The target is a DUF2007 domain-containing protein from a Deltaproteobacteria bacterium. The site combines hydrophobic residues from its helices, strands and loops with nearby acidic residues, some on its C-terminal tail.

Target sequence: MAVIRLPEIEEIFTVLERLGVSREAVVIPLTKHDPGTARVLADERVEIVAPESATVAAWLPTLETLLRELLAGRAED

The binder is an antibody Fv, starting as: VH: QVQLQESGPGLVKPSETLSLTCTVSGGSISSSNYFWGWIRQPPGKGLEWIGSIDYTGSAYYNPSLKSRVTISVDTSKNQFSLKMNSMTAADTAVYYCARLHRRRIRETQPQSYFYLDYWGQGTLVTVSS VL: QSALTQPPSVSGAPGQRVAISCTGSSANEFRYAKGHWYQQLPRTAPKLLIYGNSKRASGVPDRFSGSQSGTSASLVITGLQPEDEADYFCQSKVPFTLDQVFGTGTKVTVL

This is the structural model for those sequences.
């Protein structure tokens, strides 16, 4: 069972900092799942699930794209 | 027309608990379109959001105040309330209740924005020995 | 959460145009969030003027307008009147939360 580790969580936090997103706004489940996802929860926090098939470091550009798409959806009028 | 009115003591001693109630008239508190909020304004200063609650009792708080604030709702009385523990002189302010109108950004997503379309008159709370 | 940044004061003569900026902190930039605006006359409660960046609340004169561009939101008052002398606050929500945040406030003075 693939589990996210503290250094990988810190890598995810570097993306959050670049986007100006508080780490309190994010939920990171321990269990990894492919393909990796980001989605907005009912309380509007973001759930980030890391993938199994790639390192978190290699996945960070994809995560940033997912998060920017979620942010842009908030700006749509 | 919806009206909101704050009630509670105007004077609180240091370390004591502030308790305020907001009474809503001219409309029902029981609606998924609205949240109910508390905002404060120290004399001569800006507005600070304290927290909000929906009619089901789900509450959300300013992180800087969360440890000492409780907001509750009583739909049968059409009221919501604020309790703030451990009051100090820095908490002296006008306290407002307000209705937050929730708008979804997109139908298929939970993301929302909120604006405060009705405000109470405000009540001055002074913390003094 | 840090307050939204507004100029402390702006002024204009009657009939002139004034503009008030509102700039988000790191987590609440206006490219990602909606701005709302409130007028507070002396010794009164705030009153909603603009919501959803640019929509006027009921009964608000059309000389009040709002917009968003880049990382900031703006309130514009044209045809400035003596009764417009007040404090003005912006407000938004922190992205990915239900937390509300107000601007620092701007005093409008009519000369």
């Amino acid at each position: 069972m693939a589990v996210i580790r503290l250094p990988e969580i810190e890598e995810i936090f570097t993306v959050l900092e670049r986007l100006g997103v508080s780490r309190e706004a994010v939920v990171i489940p321990l269990t990894k799942h492919d393909p990796g996802t980001a989605r907005v929860l009912a309380d509007e926090r973001v759930e980030i699930v890391a993938p199994e098939s790639a390192t978190v470091a290699a996945w960070l550009p994809t995560l940033e794209t997912l998060l920017r798409e979620l942010l842009a959806g908030r700006a749509e009028d | 027309q919806v009206q909101l009115q704050e009630s509670g003591p105007g004077l609180v001693k240091p370390s004591e608990t502030l308790s305020l109630t907001c009474t809503v008239s001219g409309g029902s508190i029981s609606s998924s379109n609205y949240f109910w909020g508390w905002i404060r304004q120290p004399p001569g200063k800006g507005l600070e959001w304290i927290g909000s609650i929906d009619y089901t009792g789900s509450a959300y708080y300013n992180p800087s105040l969360k440890s000492r604030v409780t907001i509750s709702v009583d739909t049968s009385k059409n009221q919501f309330s604020l309790k703030m523990n451990s009051m100090t002189a820095a908490d002296t302010a006008v306290y407002y209740c307000a209705r937050l109108h929730r708008r979804r950004i997109r139908e298929t997503q939970p993301q929302s924005y909120f604006y405060l379309d009705y405000w109470g008159q405000g009540t001055l709370v002074t913390v003094s020995s | 959460q840090s307050a939204l940044t507004q100029p402390p004061s702006v002024s204009g003569a009657p009939g002139q145009r004034v503009a008030i900026s509102c700039t988000g902190s790191s987590a609440n930039e206006f490219r990602y969030a909606k701005g709302h605006w409130y007028q507070q006359l002396p010794r009164t409660a705030p009153k909603l003027l603009i919501y959803g960046n640019s929509k006027r609340a009921s009964g608000v004169p059309d000389r009040f307008s709002g917009s968003q561009s880049g990382t900031s939101a703006s309130l514009v008052i044209t045809g400035l009147q003596p009764e417009d002398e007040a404090d003005y606050f912006c407000q938004s929500k922190v992205p990915f939360t239900l937390d509300q945040v107000f601007g620092t406030g701007t005093k409008v003075t009519v000369l």

Numbering runs sequentially along each chain, without an antibody scheme. Every structure and binding outcome here is a computer model's prediction, not a measurement.

At the start, light-chain Phe96 rests against target Val21, Val46, Leu70 and Leu71. Target Glu44 takes hydrogen bonds from heavy-chain Ser112 and a salt bridge from light-chain Lys93. Each round edits the best design so far and is judged against it.

Round 1 makes light-chain T97S in CDR-L3, where the threonine grazes target Ala25 and Glu44. The predicted effect is positive, and the edit is kept. Serine lightly touches target Asp43 and Glu44. Shedding a methyl group may ease the fit, though such faint contacts explain little.

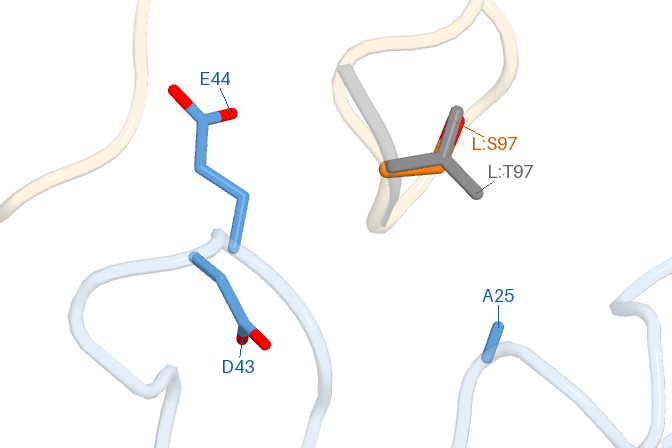
Light-chain T97S near target Ala25, Asp43 and Glu44, with the old side chain gray, the new one orange and target residues blue. In every panel, a dashed line is a polar contact in that particular model; the discussion ignores those that don't recur across predictions.

Round 2 combines heavy-chain I105P/L116I in CDR-H3 with light-chain R31E in CDR-L1. Ile105 lies against target Arg74, while the other two have no stable contact. The set is predicted to be damaging and is dropped. Pro105 only brushes target Glu76, and heavy-chain Gln111 also leaves Arg74, so lost packing may be the cost.

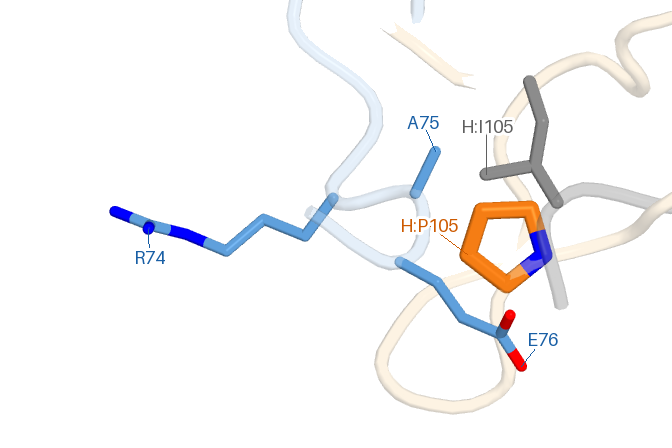
Heavy-chain I105P with target Arg74, Ala75 and Glu76.

Round 3 joins heavy-chain I105P to light-chain R31E/L98M. Ile105 again starts against target Arg74 and Arg31 without a partner, while Leu98 in CDR-L3 contacts target Glu44. This variant is far more likely to bind, by the model, and all three edits carry forward.

Met98 covers target Asp43 as well as Glu44, and the binder shifts. Heavy-chain Arg102 gains a hydrogen bond to the backbone of target Ala42, and heavy-chain Pro110 moves from target Val40 to Leu70 and Gly73. Flexible methionine may suit this arrangement, but round 2 also differs by including L116I, so no single edit can take the credit.

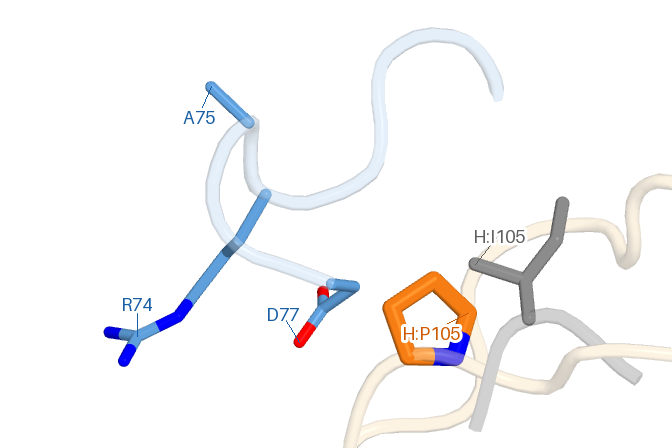
Heavy-chain I105P with target Arg74, Ala75 and Asp77.

Round 4 makes heavy-chain Q109G in CDR-H3, where the glutamine skims target Val40 and Leu70. It is predicted to be advantageous and is kept. Glycine's own contacts are equally faint, but heavy-chain Tyr113 now packs against and hydrogen-bonds to target Asp77, which also gains a salt bridge from light-chain Lys55. Glycine's backbone freedom may let the loop settle better.

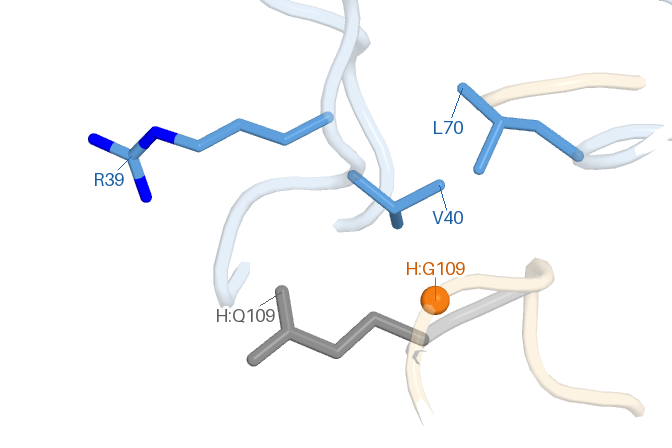
Heavy-chain Q109G with target Arg39, Val40 and Leu70.

Round 5 tries heavy-chain P105L, replacing a proline that now rests on target Ala75. The predicted effect is strongly negative, so proline stays. Leucine finds no lasting contact, the binder moves, and heavy-chain Arg102 loses its bonds to target Ala42 and Glu44. Proline's ring probably helps shape CDR-H3 in this design.

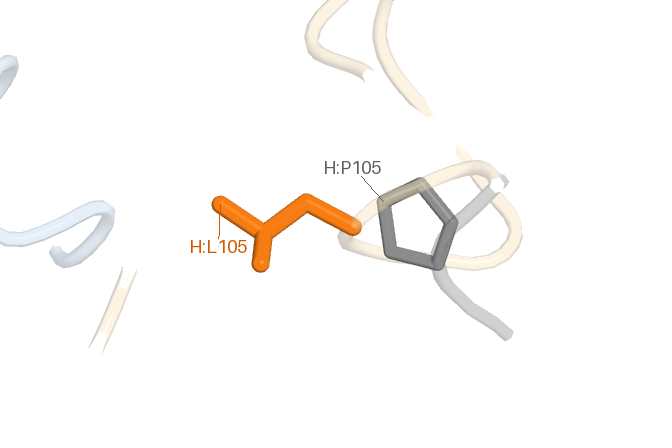
Heavy-chain P105L, with the old binder laid onto the new pose.

Round 6 tests heavy-chain Y113M in CDR-H3, removing the tyrosine bonded to target Asp77. The edit is predicted to be tolerated, but brings no gain and is not kept. Methionine has no stable contact and light-chain Lys55 loses its salt bridge. However, heavy-chain Pro105 and Arg106 take up Asp77, which may compensate.

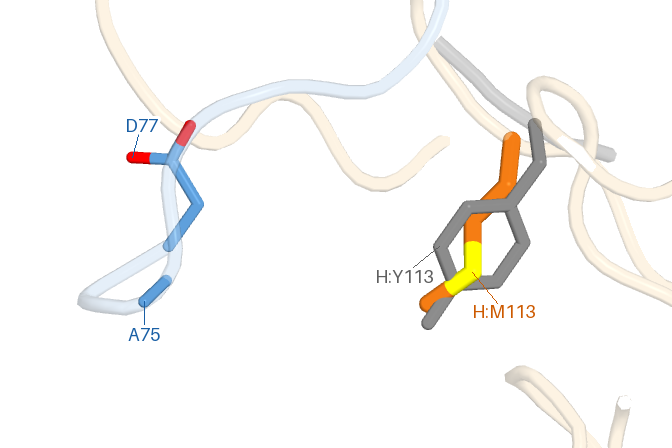
Heavy-chain Y113M with target Ala75 and Asp77.

Round 7 makes light-chain S97D, where serine sits at the edge of target Asp43 and Glu44. By the model, the variant is much less likely to bind, and it is discarded. Aspartate only grazes Glu44. Repulsion between neighboring carboxylates is a plausible cause, since serine and threonine are both uncharged.

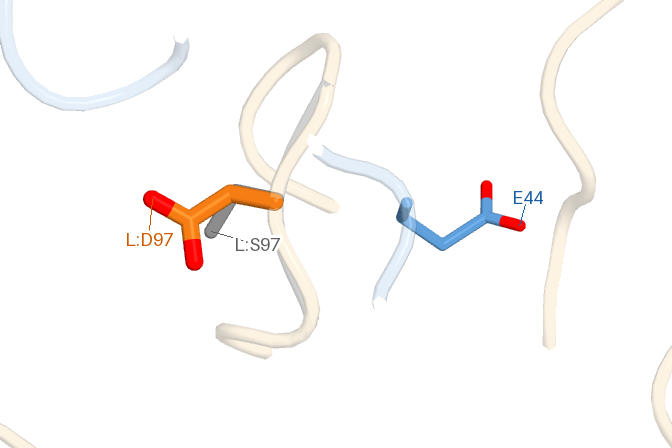
Light-chain S97D beside target Glu44.

Round 8 combines heavy-chain Y60R/S112Y with light-chain K34S. Tyr60 in CDR-H2 leans on target Asp43, Ser112 in CDR-H3 hydrogen-bonds to Glu44, and Lys34 in CDR-L1 brushes Gly73 and Ala75. The set is predicted to be very damaging and is dropped. The model cannot place the binder reliably, so new contacts are unknown. Tyrosine may be too bulky at 112, but its effect is not isolated.

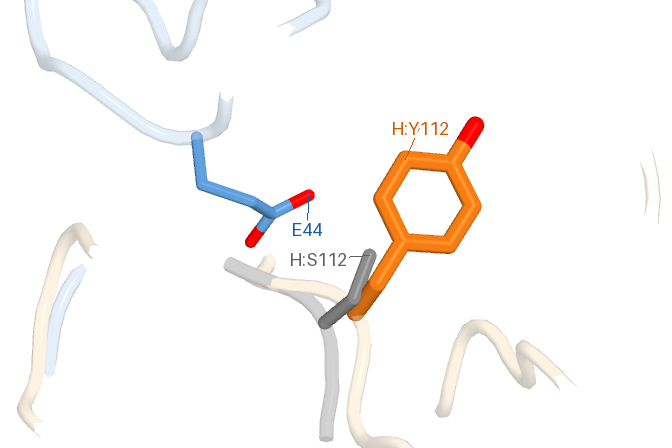
Heavy-chain S112Y beside target Glu44.

Round 9 makes heavy-chain R103Y/Q111Y in CDR-H3 and light-chain M98R. Arg103 grazes target Asp77, Gln111 hydrogen-bonds to the backbone of target Leu70 and Leu71, and Met98 covers target Asp43 and Glu44. The predicted effect is strongly negative, and none is kept.

Tyr103 meets target Glu76, Tyr111 lies against target Val40, Gly73 and Arg74 while bonding to Leu70, and Arg98 forms a salt bridge with target Glu44. Yet the binder shifts, and heavy-chain Arg102 loses target Ala42 and Glu44. The new contacts apparently fail to repay those displaced.

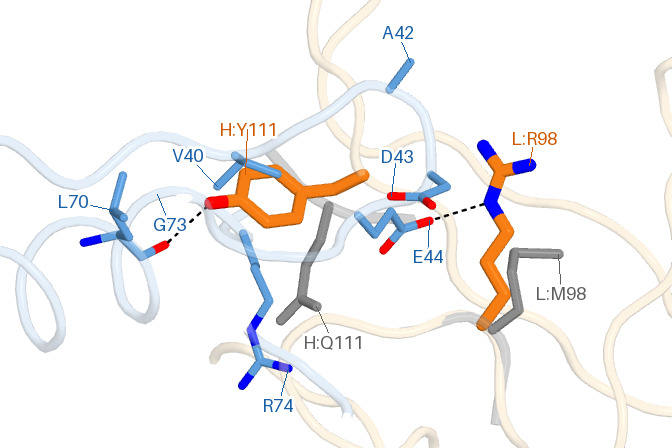
Heavy-chain Q111Y and light-chain M98R near target Val40, Glu44, Leu70 and Arg74, with the old binder laid onto the new pose.

Round 10 tests light-chain F96I in CDR-L3, where the ring nestles among target Val21, Val40, Val46, Leu70 and Leu71. It is predicted to be highly damaging and is rejected. No dependable pose emerges. Isoleucine is also hydrophobic, so this patch probably needs the ring's size and flat shape.

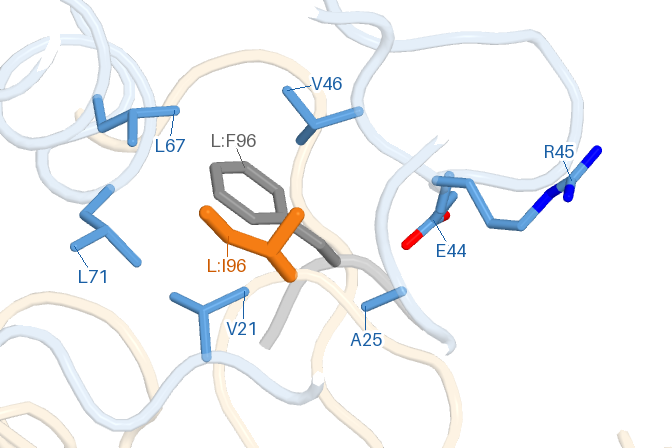
Light-chain F96I with target Val21, Val46, Leu67 and Leu71.

Round 11 joins heavy-chain P110D to light-chain F96L/S97T. Pro110 in CDR-H3 contacts target Leu70 and Gly73, Phe96 fills the hydrophobic patch, and Ser97 skims target Asp43 and Glu44. The model finds binding far less likely, and the set is dropped. The binder's position is uncertain. Losing the ring could suffice, though a charge beside target Leu70 and the restored threonine may contribute.

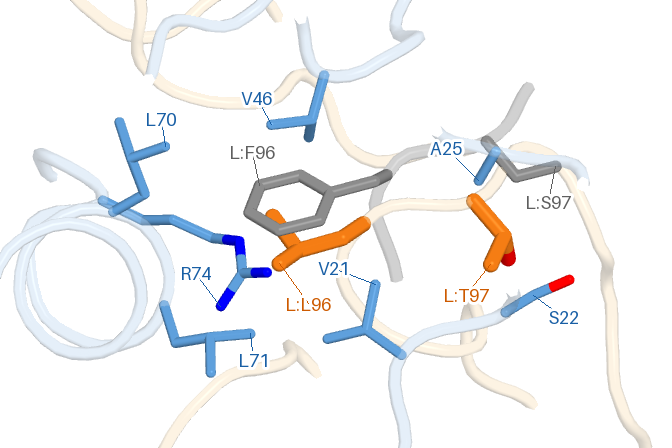
Light-chain F96L/S97T with target Val21, Val46, Leu70 and Leu71.

Round 12 combines heavy-chain E107W/G109M with light-chain Y32F. Glu107 has no regular partner, Gly109 brushes target Val40 and Leu70, and Tyr32 in CDR-L1 hydrogen-bonds to target Arg68 while resting on Leu71. The predicted effect is strongly negative, so these are discarded. With no trustworthy pose, the missing hydroxyl and a bulkier CDR-H3 both remain possible causes.

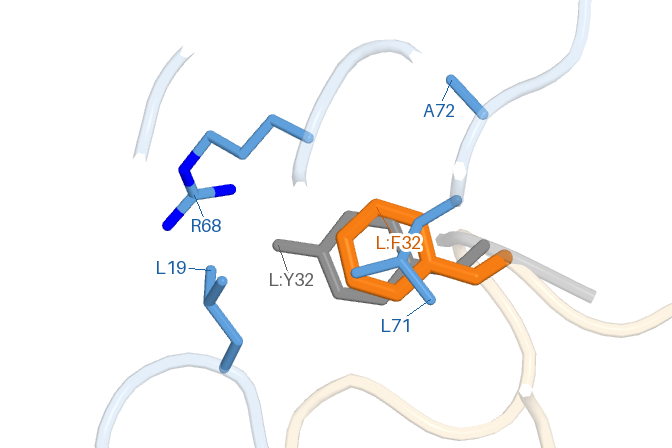
Light-chain Y32F with target Leu19, Arg68, Leu71 and Ala72.

Round 13 makes heavy-chain G109Q and light-chain S97T/M98I. Gly109 and Ser97 touch the target only lightly, while Met98 lies across target Asp43 and Glu44. Together they are predicted to be very damaging and are not kept. The model settles on no clear placement. Two helpful edits are undone, and branched isoleucine may fit less well than methionine.

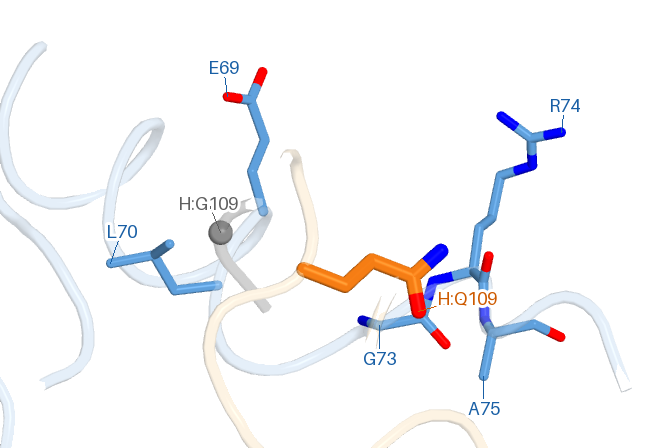
Heavy-chain G109Q near target Leu70, Gly73 and Arg74, with the variant laid onto the earlier design's pose.

Round 14 tries heavy-chain R102Q/R104K/S112L, all in CDR-H3. Arg102 bonds to target Ala42 and Glu44, Ser112 also holds Glu44, and Arg104 has no stable contact. The variant is much less likely to bind, by the model, and is dropped. Its pose is unresolved, but removing a positive charge and a hydroxyl from around Glu44 is a likely cause.

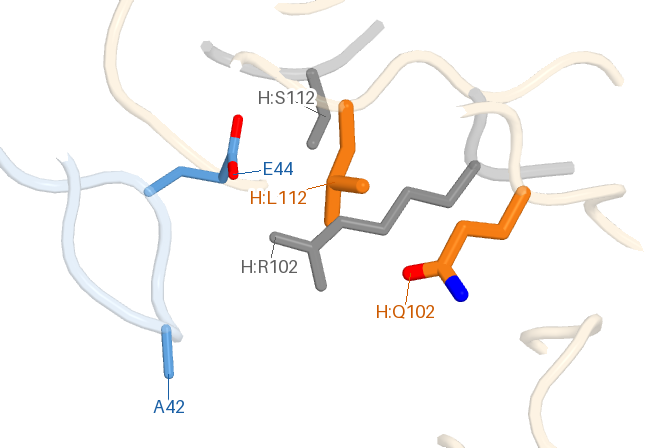
Heavy-chain R102Q/S112L with target Ala42 and Glu44.

Round 15 makes heavy-chain Y60S, removing the ring that leans on target Asp43. The predicted effect is neutral, and tyrosine stays. Serine makes no lasting contact, and target Asp77 loses heavy-chain Tyr113 and light-chain Lys55. These contacts therefore seem dispensable.

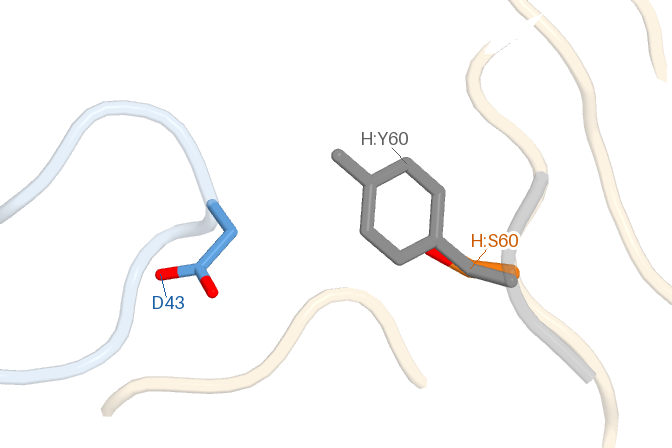
Heavy-chain Y60S beside target Asp43.

Round 16 tests light-chain E31W, at a position with no steady hold on the target. It is predicted to be tolerated, without improvement, so glutamate remains. Tryptophan finds no partner either, which may explain why such different chemistry matters so little.

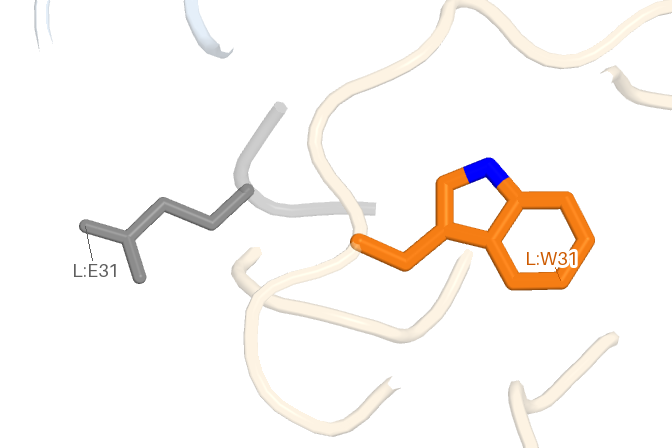
Light-chain E31W, with the old binder laid onto the new pose.

Round 17 combines heavy-chain S112T with light-chain P95Y/F96P. Ser112 bonds to target Glu44, Pro95 in CDR-L3 grazes target Ala25 and Leu71, and Phe96 occupies the hydrophobic patch. The predicted effect is strongly negative, and the set is rejected. The binder cannot be placed with confidence. Loss of the Phe96 ring is again a suspect, although the other edits may add to it.

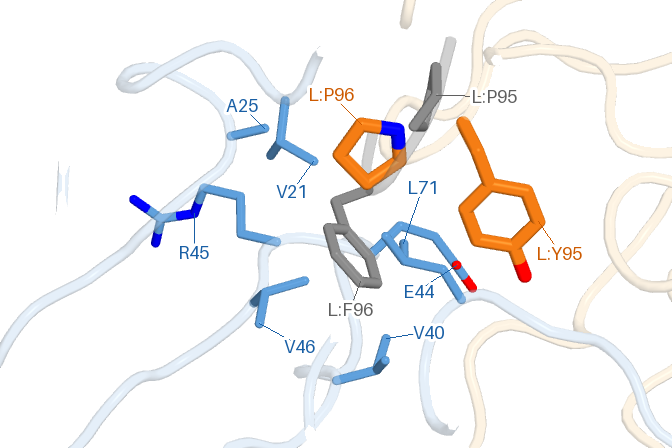
Light-chain P95Y/F96P with target Val21, Ala25, Val40, Val46 and Leu71.

The best design overall comes from round 4 and carries heavy-chain I105P/Q109G and light-chain R31E/T97S/L98M. By the model, it is far more likely to bind than the starting antibody, and its interface is confidently predicted.

Final sequence: VH: QVQLQESGPGLVKPSETLSLTCTVSGGSISSSNYFWGWIRQPPGKGLEWIGSIDYTGSAYYNPSLKSRVTISVDTSKNQFSLKMNSMTAADTAVYYCARLHRRRPRETGPQSYFYLDYWGQGTLVTVSS VL: QSALTQPPSVSGAPGQRVAISCTGSSANEFEYAKGHWYQQLPRTAPKLLIYGNSKRASGVPDRFSGSQSGTSASLVITGLQPEDEADYFCQSKVPFSMDQVFGTGTKVTVL

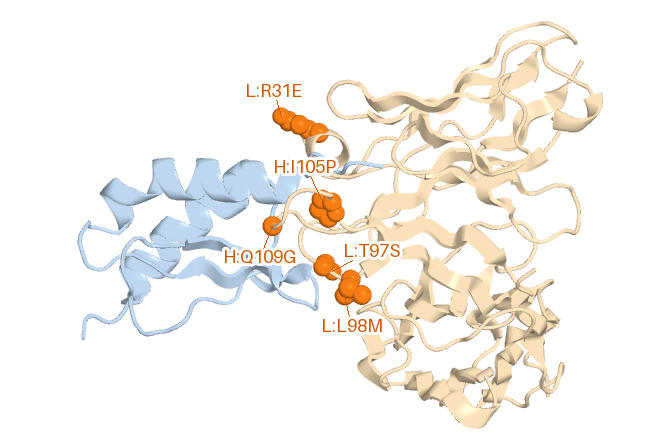
The whole final complex, with the target pale blue, the binder pale orange and side chains that differ from the start as orange spheres.

For this target, the predictions favor two anchors. One is an aromatic ring at light-chain 96 among target Val21, Val40, Val46, Leu70 and Leu71. The other is a set of positive charges and hydrogen-bond donors around target Glu44, supplied by heavy-chain Arg102 and Ser112 and light-chain Lys93. Alongside them, heavy-chain Pro110 and Gln111 and light-chain Tyr32 pack against or hydrogen-bond to the target helix spanning Arg68 to Leu71. Of these binder residues, only Phe96 is tested alone, so the case for the others is less certain.

The predictions also favor proline at heavy-chain 105, glycine at heavy-chain 109, a small neutral residue at light-chain 97 and probably methionine at light-chain 98. Heavy-chain 60 and 113 and light-chain 31 appear to allow variation. They argue against swapping the Phe96 ring for an aliphatic side chain, placing an acid beside target Asp43 and Glu44, or displacing the partners of Glu44 for contacts elsewhere.